# Mutations in a minibinder against Lsr2

The target was the Lsr2 protein from Actinomycetes.

Target sequence: MAQKVTVSLVDDLDGGQADETVDFALDGVSYQIDLSNENATELREALSSFLSSARRAGGRKKPGPKAGSSRSTSGPTSADREQNQAIREWARKRGLKVSDRGRIPADIVDQYHKAH

Starting binder sequence: QNSFFLSSAAARRRRALYFLMRVIRRASERSYERRLRRLEESGEASPEAIRRLEEENERNLARALAKIIRAYLAAQ

In silico complex, binder last:
């Protein structure tokens, strides 16, 4: 397309010029709001504070050694298969009982992640 | 008895909505303060201009909150 496109976004908070659309989801509900850079920064800072407060009981942002939280999700990718194989090899080397296929016990997965 | 069961997953979404509305209000307040300062610095901060800015800010905030609430309700 060989045309000049001028996008005029209106800031949803103050009616001034918006510089970006902030797109986010909370508990499965998607929201969009058009904001200037200044207002988008304020929104993101306040959301970060909200998210930190909401997660204080769990207190984690990393992919930690959470028992069972991800092992029953989607089907395996190549990386998932490689990691599972590495976990089984590591467990057998330590004398832990683990099957050649199927699920890996969560305690073994936890031990693996703590060692690595 | 309905309010107890409503509070399971729906209450989490509703609490998240309320927090989002507080976030939006705070961002609106800070935006209003910046716009007021600019109006004052321009030398155009008559009482009428300030009232107009306040009224626009209130209308815009109400519209933004309504947009958020509509998105929330549409997803229920």
């Amino acid at each position: 397309m060989a045309q000049k496109v001028t996008v005029s976004l209106v800031d949803d908070l103050d009616g001034g010029q918006a510089d970006e659309t902030v797109d986010f989801a909370l508990d499965g509900v998607s929201y969009q709001i058009d904001l200037s850079n200044e207002n988008a920064t304020e929104l993101r800072e306040a959301l970060s504070s909200f998210l930190s407060s909401a997660r204080r009981a769990g207190g984690r942002k990393k992919p930690g050694p959470k028992a069972g939280s991800s092992r029953s999700t989607s089907g395996p990718t190549s990386a998932d298969r490689e990691q599972n194989q590495a976990i089984r090899e590591w467990a057998r080397k330590r004398g832990l009982k683990v099957s050649d296929r199927g699920r890996i016990p969560a305690d073994i997965v936890d031990q693996y992640h703590k060692a690595h | 008895q309905n309010s107890f069961f409503l509070s399971s997953a729906a209450a989490r979404r509703r609490r998240a909505l309320y927090f989002l509305m507080r976030v939006i209000r705070r961002a609106s307040e800070r935006s209003y303060e910046r716009r007021l300062r600019r109006l004052e610095e321009s030398g155009e901060a008559s009482p009428e201009a300030i009232r107009r800015l306040e009224e626009e800010n209130e209308r815009n905030l109400a519209r933004a909150l309504a947009k958020i609430i509509r998105a929330y309700l549409a997803a229920q």

All structures and outcomes described here are model predictions, and none was measured experimentally.

## Helix 1 near target D27 and E38

With the mutation A to T at position 16 of the binder, affinity was predicted to hold steady. In helix 1, A16 had only grazed target L26 and D27, whereas T16 packed against both and formed a hydrogen bond to D27. These contacts brought no evident benefit, and the starting sequence remained the working design.

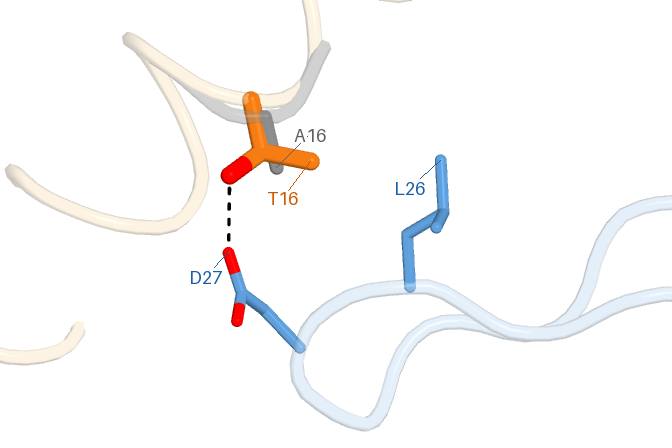
A to T at position 16 beside target L26 and D27, with the old side chain in gray, the new one in orange and target residues in blue. Each close-up shows one of several predicted models, with close polar atoms joined by dashes; the description keeps to bonds found in a majority of the models.

In the design with R to K at position 38, the modelled interaction was preserved. Lysine kept the positive charge and the salt bridge to target E38. Elsewhere, binder A27 gained packing against target E42, and binder R30 a salt bridge to target E45. With no net improvement, R38 was retained.

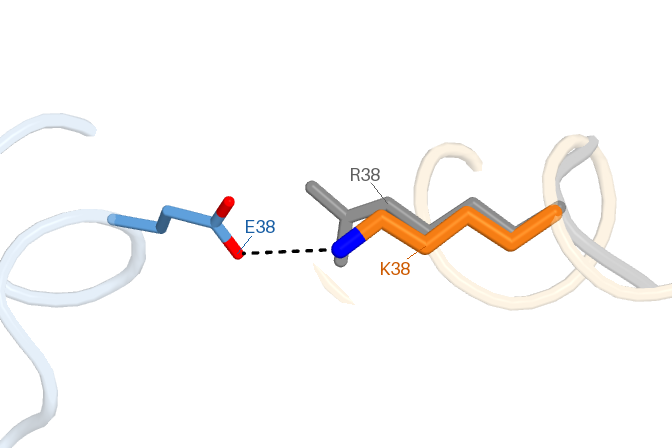
R to K at position 38 beside target E38.

The mutation R to M at position 34 undermined the predicted interaction and was discarded. Binder R34 had packed against target E38, formed salt bridges with E38 and E42, and hydrogen-bonded to N39. The variant could not be placed on the target with confidence, so its contacts were unknown. Methionine is long but uncharged, and probably could not replace arginine on this acidic stretch of target helix.

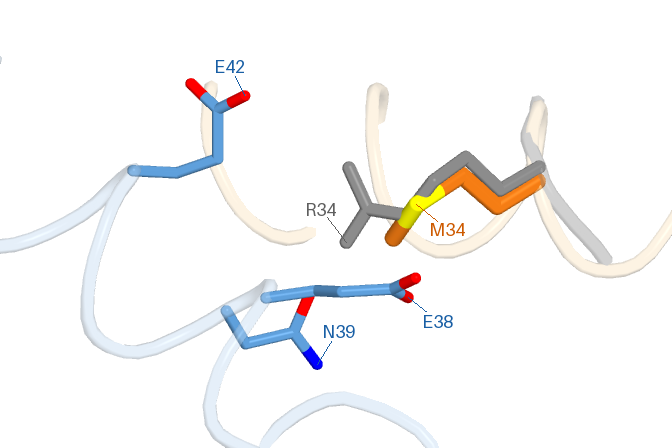
R to M at position 34 beside target E38, N39 and E42.

## Helix 2 near target D12

According to the structural model, K to F at position 67 decreased binding. Binder K67 had lain against target D12 and formed a salt bridge with it, while the variant yielded no reliable pose. An aromatic ring offers an aspartate no countercharge, which may account for the loss. K67 was kept.

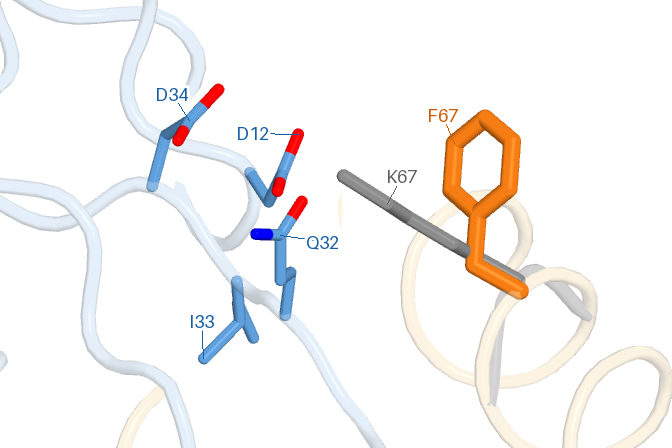
K to F at position 67 beside target D12, Q32, I33 and D34.

## Helix 1 facing target L13 and F50

When the binder carried A to V at position 27, its predicted affinity rose sharply. A27 had hardly reached target L13, E42 and L43, but V27 packed against these residues and N39. Its two additional methyl groups probably filled a partly hydrophobic gap between the target's loop and helix. Although binder A64 lost its packing against target D12, this variant became the working design.

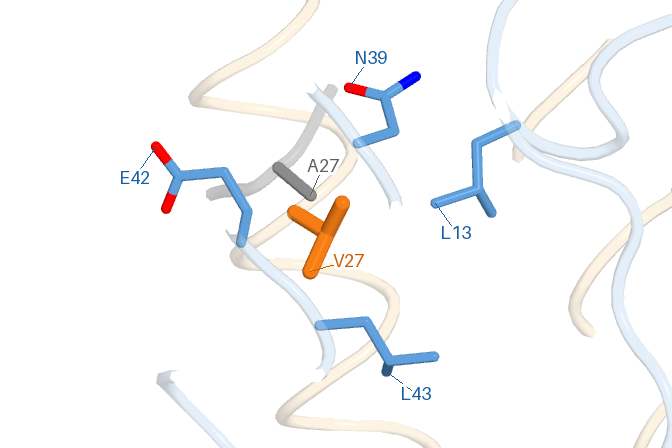
A to V at position 27 beside target L13, N39, E42 and L43.

In the design with S to F at position 28, the modelled interaction was greatly weakened. Binder S28 had made only glancing contact with target L13, and the variant had no dependable placement. The ring may have been too bulky for this site, although no clash could be established without a trustworthy pose. S28 was retained.

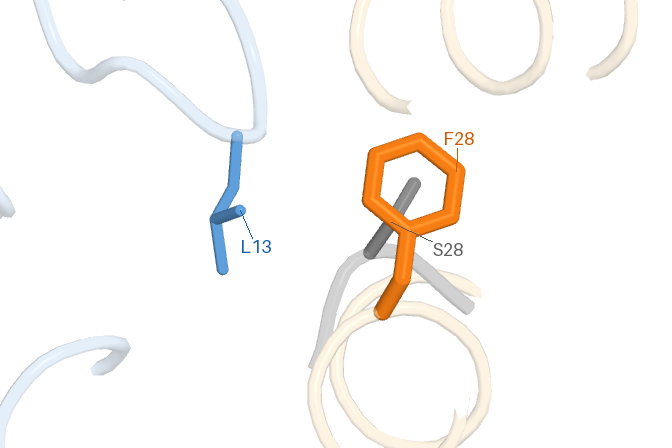
S to F at position 28 beside target L13.

The mutation F to W at position 19 left the predicted interaction undisturbed. Binder F19 had packed against target L47 and F50. W19 kept these contacts and also reached L26, while binder A64 returned to target D12. This hydrophobic patch appeared to accept either aromatic residue without rewarding the larger one, and the mutation was not carried forward.

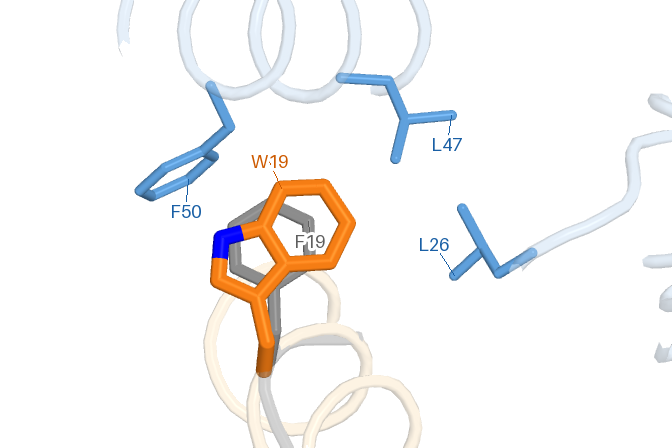
F to W at position 19 beside target L26, L47 and F50.

In the structural model, S to I at position 31 increased binding. Binder S31 had hydrogen-bonded to target D14, whereas I31 packed against L13 and N39. Covering the hydrophobic L13 was probably worth more than the serine's hydrogen bond.

Other contacts also changed. Binder R26 and A64 gained packing against target F50 and D12, respectively, and binder K67 gained a salt bridge to target D34, while binder V27 lost its packing against target N39. I31 joined V27 in the working design.

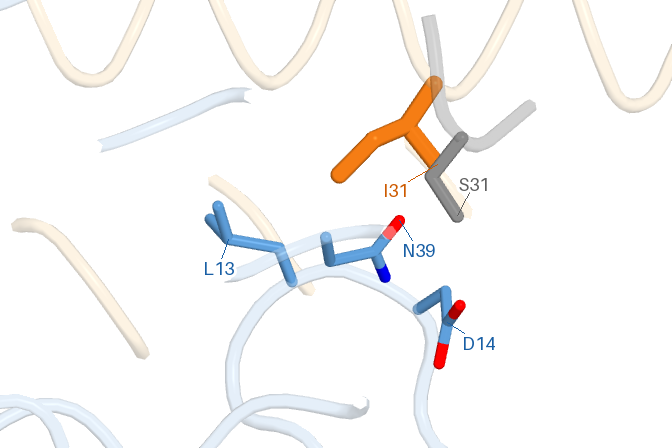
S to I at position 31 beside target L13, D14 and N39.

## Helix 2 facing target F24 and Y31

With I to M at position 68, affinity was predicted to rise. Binder I68 had packed against target Y31 and I33, whereas M68 lay against F24 and Y31. Methionine is unbranched and flexible, and may have fitted these aromatic strand residues better.

The pose also shifted. Binder A16, L17 and F19 gained packing against target D27, Y31 and L26, respectively, while F19 moved off target L47 and binder A64 off target D12. Part of the benefit may therefore have come from the new seating of helix 1. M68 was added to the working design.

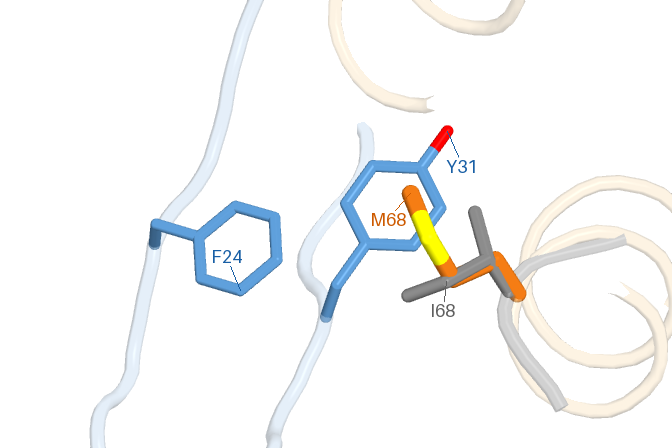
I to M at position 68 beside target F24 and Y31.

## The binder's N terminus and helix 2

In the design with Q to N at position 1, the modelled interaction was maintained. Neither amide made lasting contact with the target from this terminal loop, so shortening the side chain had little to affect. Binder R26 lost its packing against target F50 at no apparent cost. The working design was unchanged.

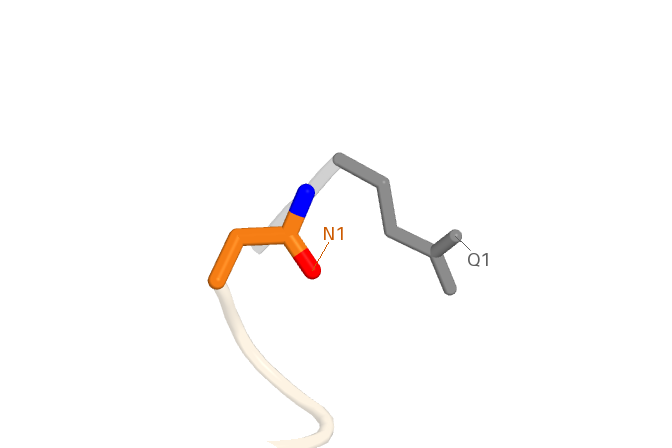
Q to N at position 1, with no target residue close enough to be shown.

The mutation A to L at position 66 did not disturb the predicted interaction. This helix 2 position made no persistent contact with the target as either residue. The added hydrophobic bulk apparently found no target surface to cover, and A66 was kept.

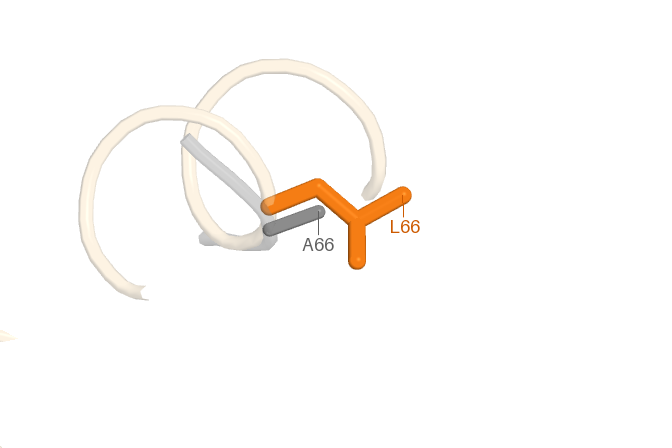
A to L at position 66, with no target residue nearby.

According to the model, E to K at position 54 left binding unaffected. Neither residue engaged the target steadily, which probably explained why a charge reversal in helix 2 was tolerated. The contact between binder R26 and target F50 again disappeared. The mutation was not adopted.

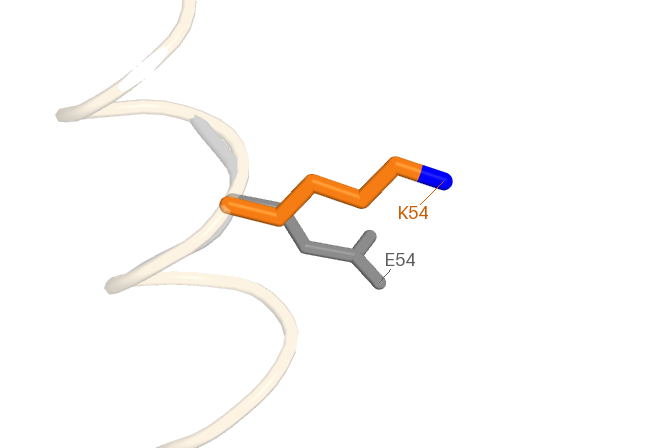
E to K at position 54, with no target residue in view.

## Helix 1 from position 26 to 40

When the binder carried E to G at position 33, its predicted affinity stayed about level. E33 had only brushed target K93, and G33 made no sustained contact. The pose shifted, and glycine generally destabilizes helices, but no penalty was evident. E33 stayed in the working design.

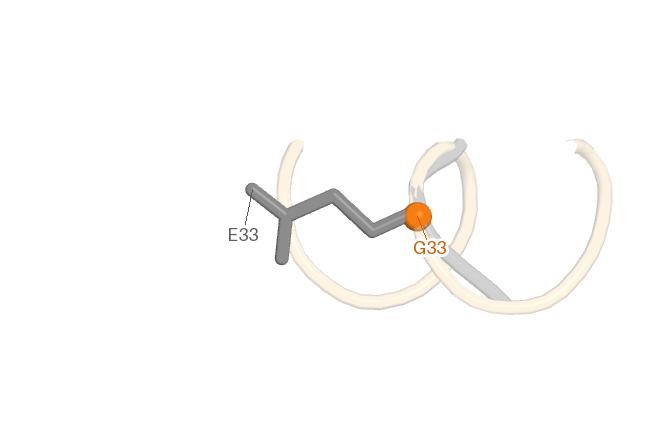
E to G at position 33, with no target residue close enough to be drawn.

In the design with R to K at position 26, the modelled interaction was preserved. Binder R26 had packed against target F50, while K26 had no stable partner on the target. Together with the other designs that lost this contact without penalty, the result suggested that it contributed little. R26 was left in place.

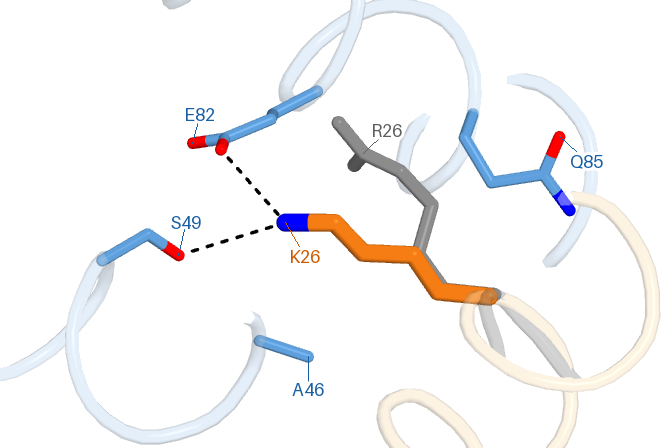
R to K at position 26 beside target A46, S49, E82 and Q85.

The mutation E to R at position 40 made little difference to the predicted interaction. Neither side chain held a contact with the target, and binder R26 once more left target F50. Although the binding site was rich in acidic residues, a positive charge with no partner there did not appear to help. E40 was retained.

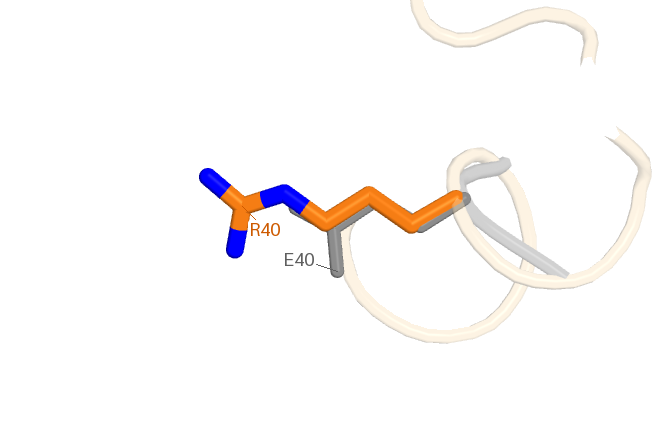
E to R at position 40, with no target residue nearby.

In the structural model, R to H at position 38 left binding essentially unchanged. Histidine, which is shorter and mostly uncharged at neutral pH, lost the salt bridge to target E38 and formed no steady contact in its place. Since both lysine and histidine were tolerated here, the bridge appeared dispensable, perhaps because binder R34 also paired with E38. The working design kept R38.

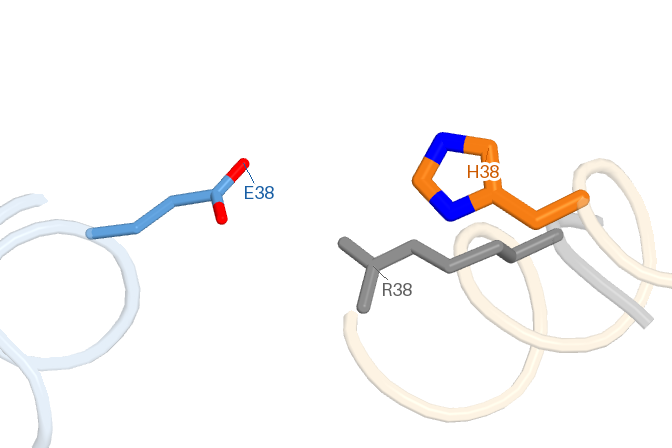
R to H at position 38 beside target E38.

## Helix 2 near target V29, and helix 1 at position 32

With Y to D at position 72, affinity was predicted to fall steeply. Both residues only skimmed target V29 and Y31, so their direct contacts did not explain the size of the drop. Binder F19 and R26 also lost their packing against target L26 and F50, respectively. A negative charge may have been unfavorable beside this largely nonpolar strand, or the tyrosine may have supported the binder's own fold. The mutation was rejected.

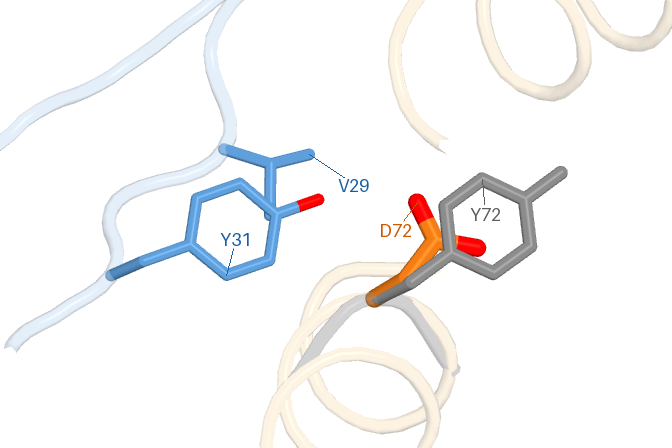
Y to D at position 72 beside target V29 and Y31.

In the design with Y to L at position 32, the modelled interaction held at about the same strength. Neither residue contacted the target consistently, and leucine is well suited to a helix, which may explain the tolerance. The pose shifted and binder R26 lost its packing against target F50. Y32 was retained.

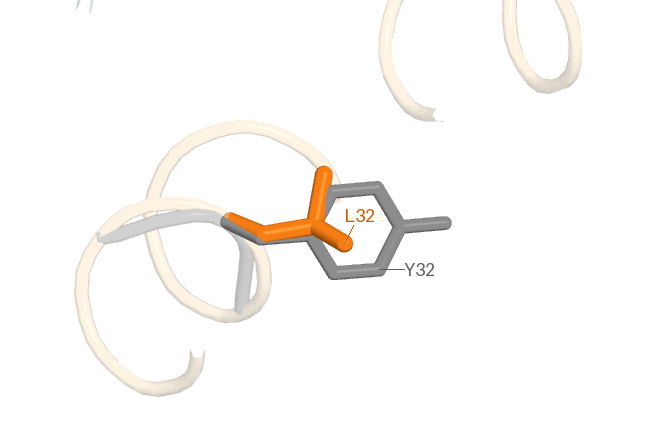
Y to L at position 32, with no target residue close enough to be shown.

## The interface as a whole

The best design combined A to V at position 27, S to I at position 31 and I to M at position 68. It was predicted to bind far better than the starting design, and its interface was modelled with confidence.

Final binder sequence: QNSFFLSSAAARRRRALYFLMRVIRRVSERIYERRLRRLEESGEASPEAIRRLEEENERNLARALAKMIRAYLAAQ

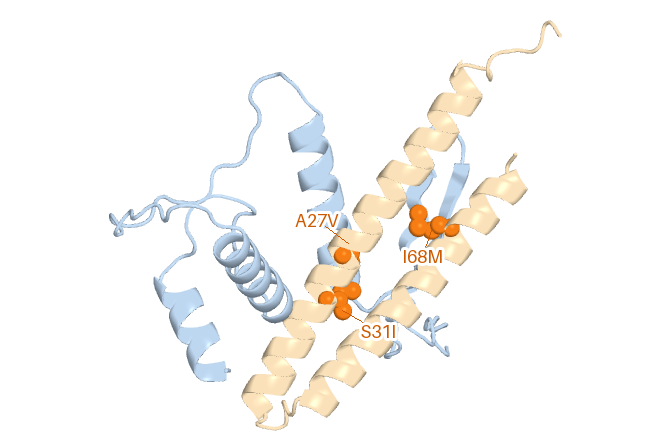
The final complex, with the target in pale blue, the binder in pale orange and the mutated side chains as orange spheres.

The predictions favored medium-sized hydrophobic side chains fitted closely to the target. These were valine at binder position 27 against target L13, E42 and L43, isoleucine at 31 against L13 and N39, and methionine at 68 against F24 and Y31. Binder position 19 accepted either F or W beside target L26 and F50. Binder L17, L20, V23, A71 and A75 completed the nonpolar surface, although they were not varied.

The predictions also favored retaining positive charges that faced particular acidic residues, namely binder R34 opposite target E38 and E42, and binder K67 opposite target D12. Binder R30 paired with target E42 and binder R35 contacted target D14, but neither was tested. The salt bridge from binder position 38 appeared optional.

The changes to avoid, on these predictions, were nonpolar replacements for R34 or K67, a bulky ring at position 28 and an acidic residue in place of Y72. The last two showed that a position with little direct contact could still be sensitive. Conversely, added contacts at positions 16 and 19 and mutations away from the target brought no predicted gain.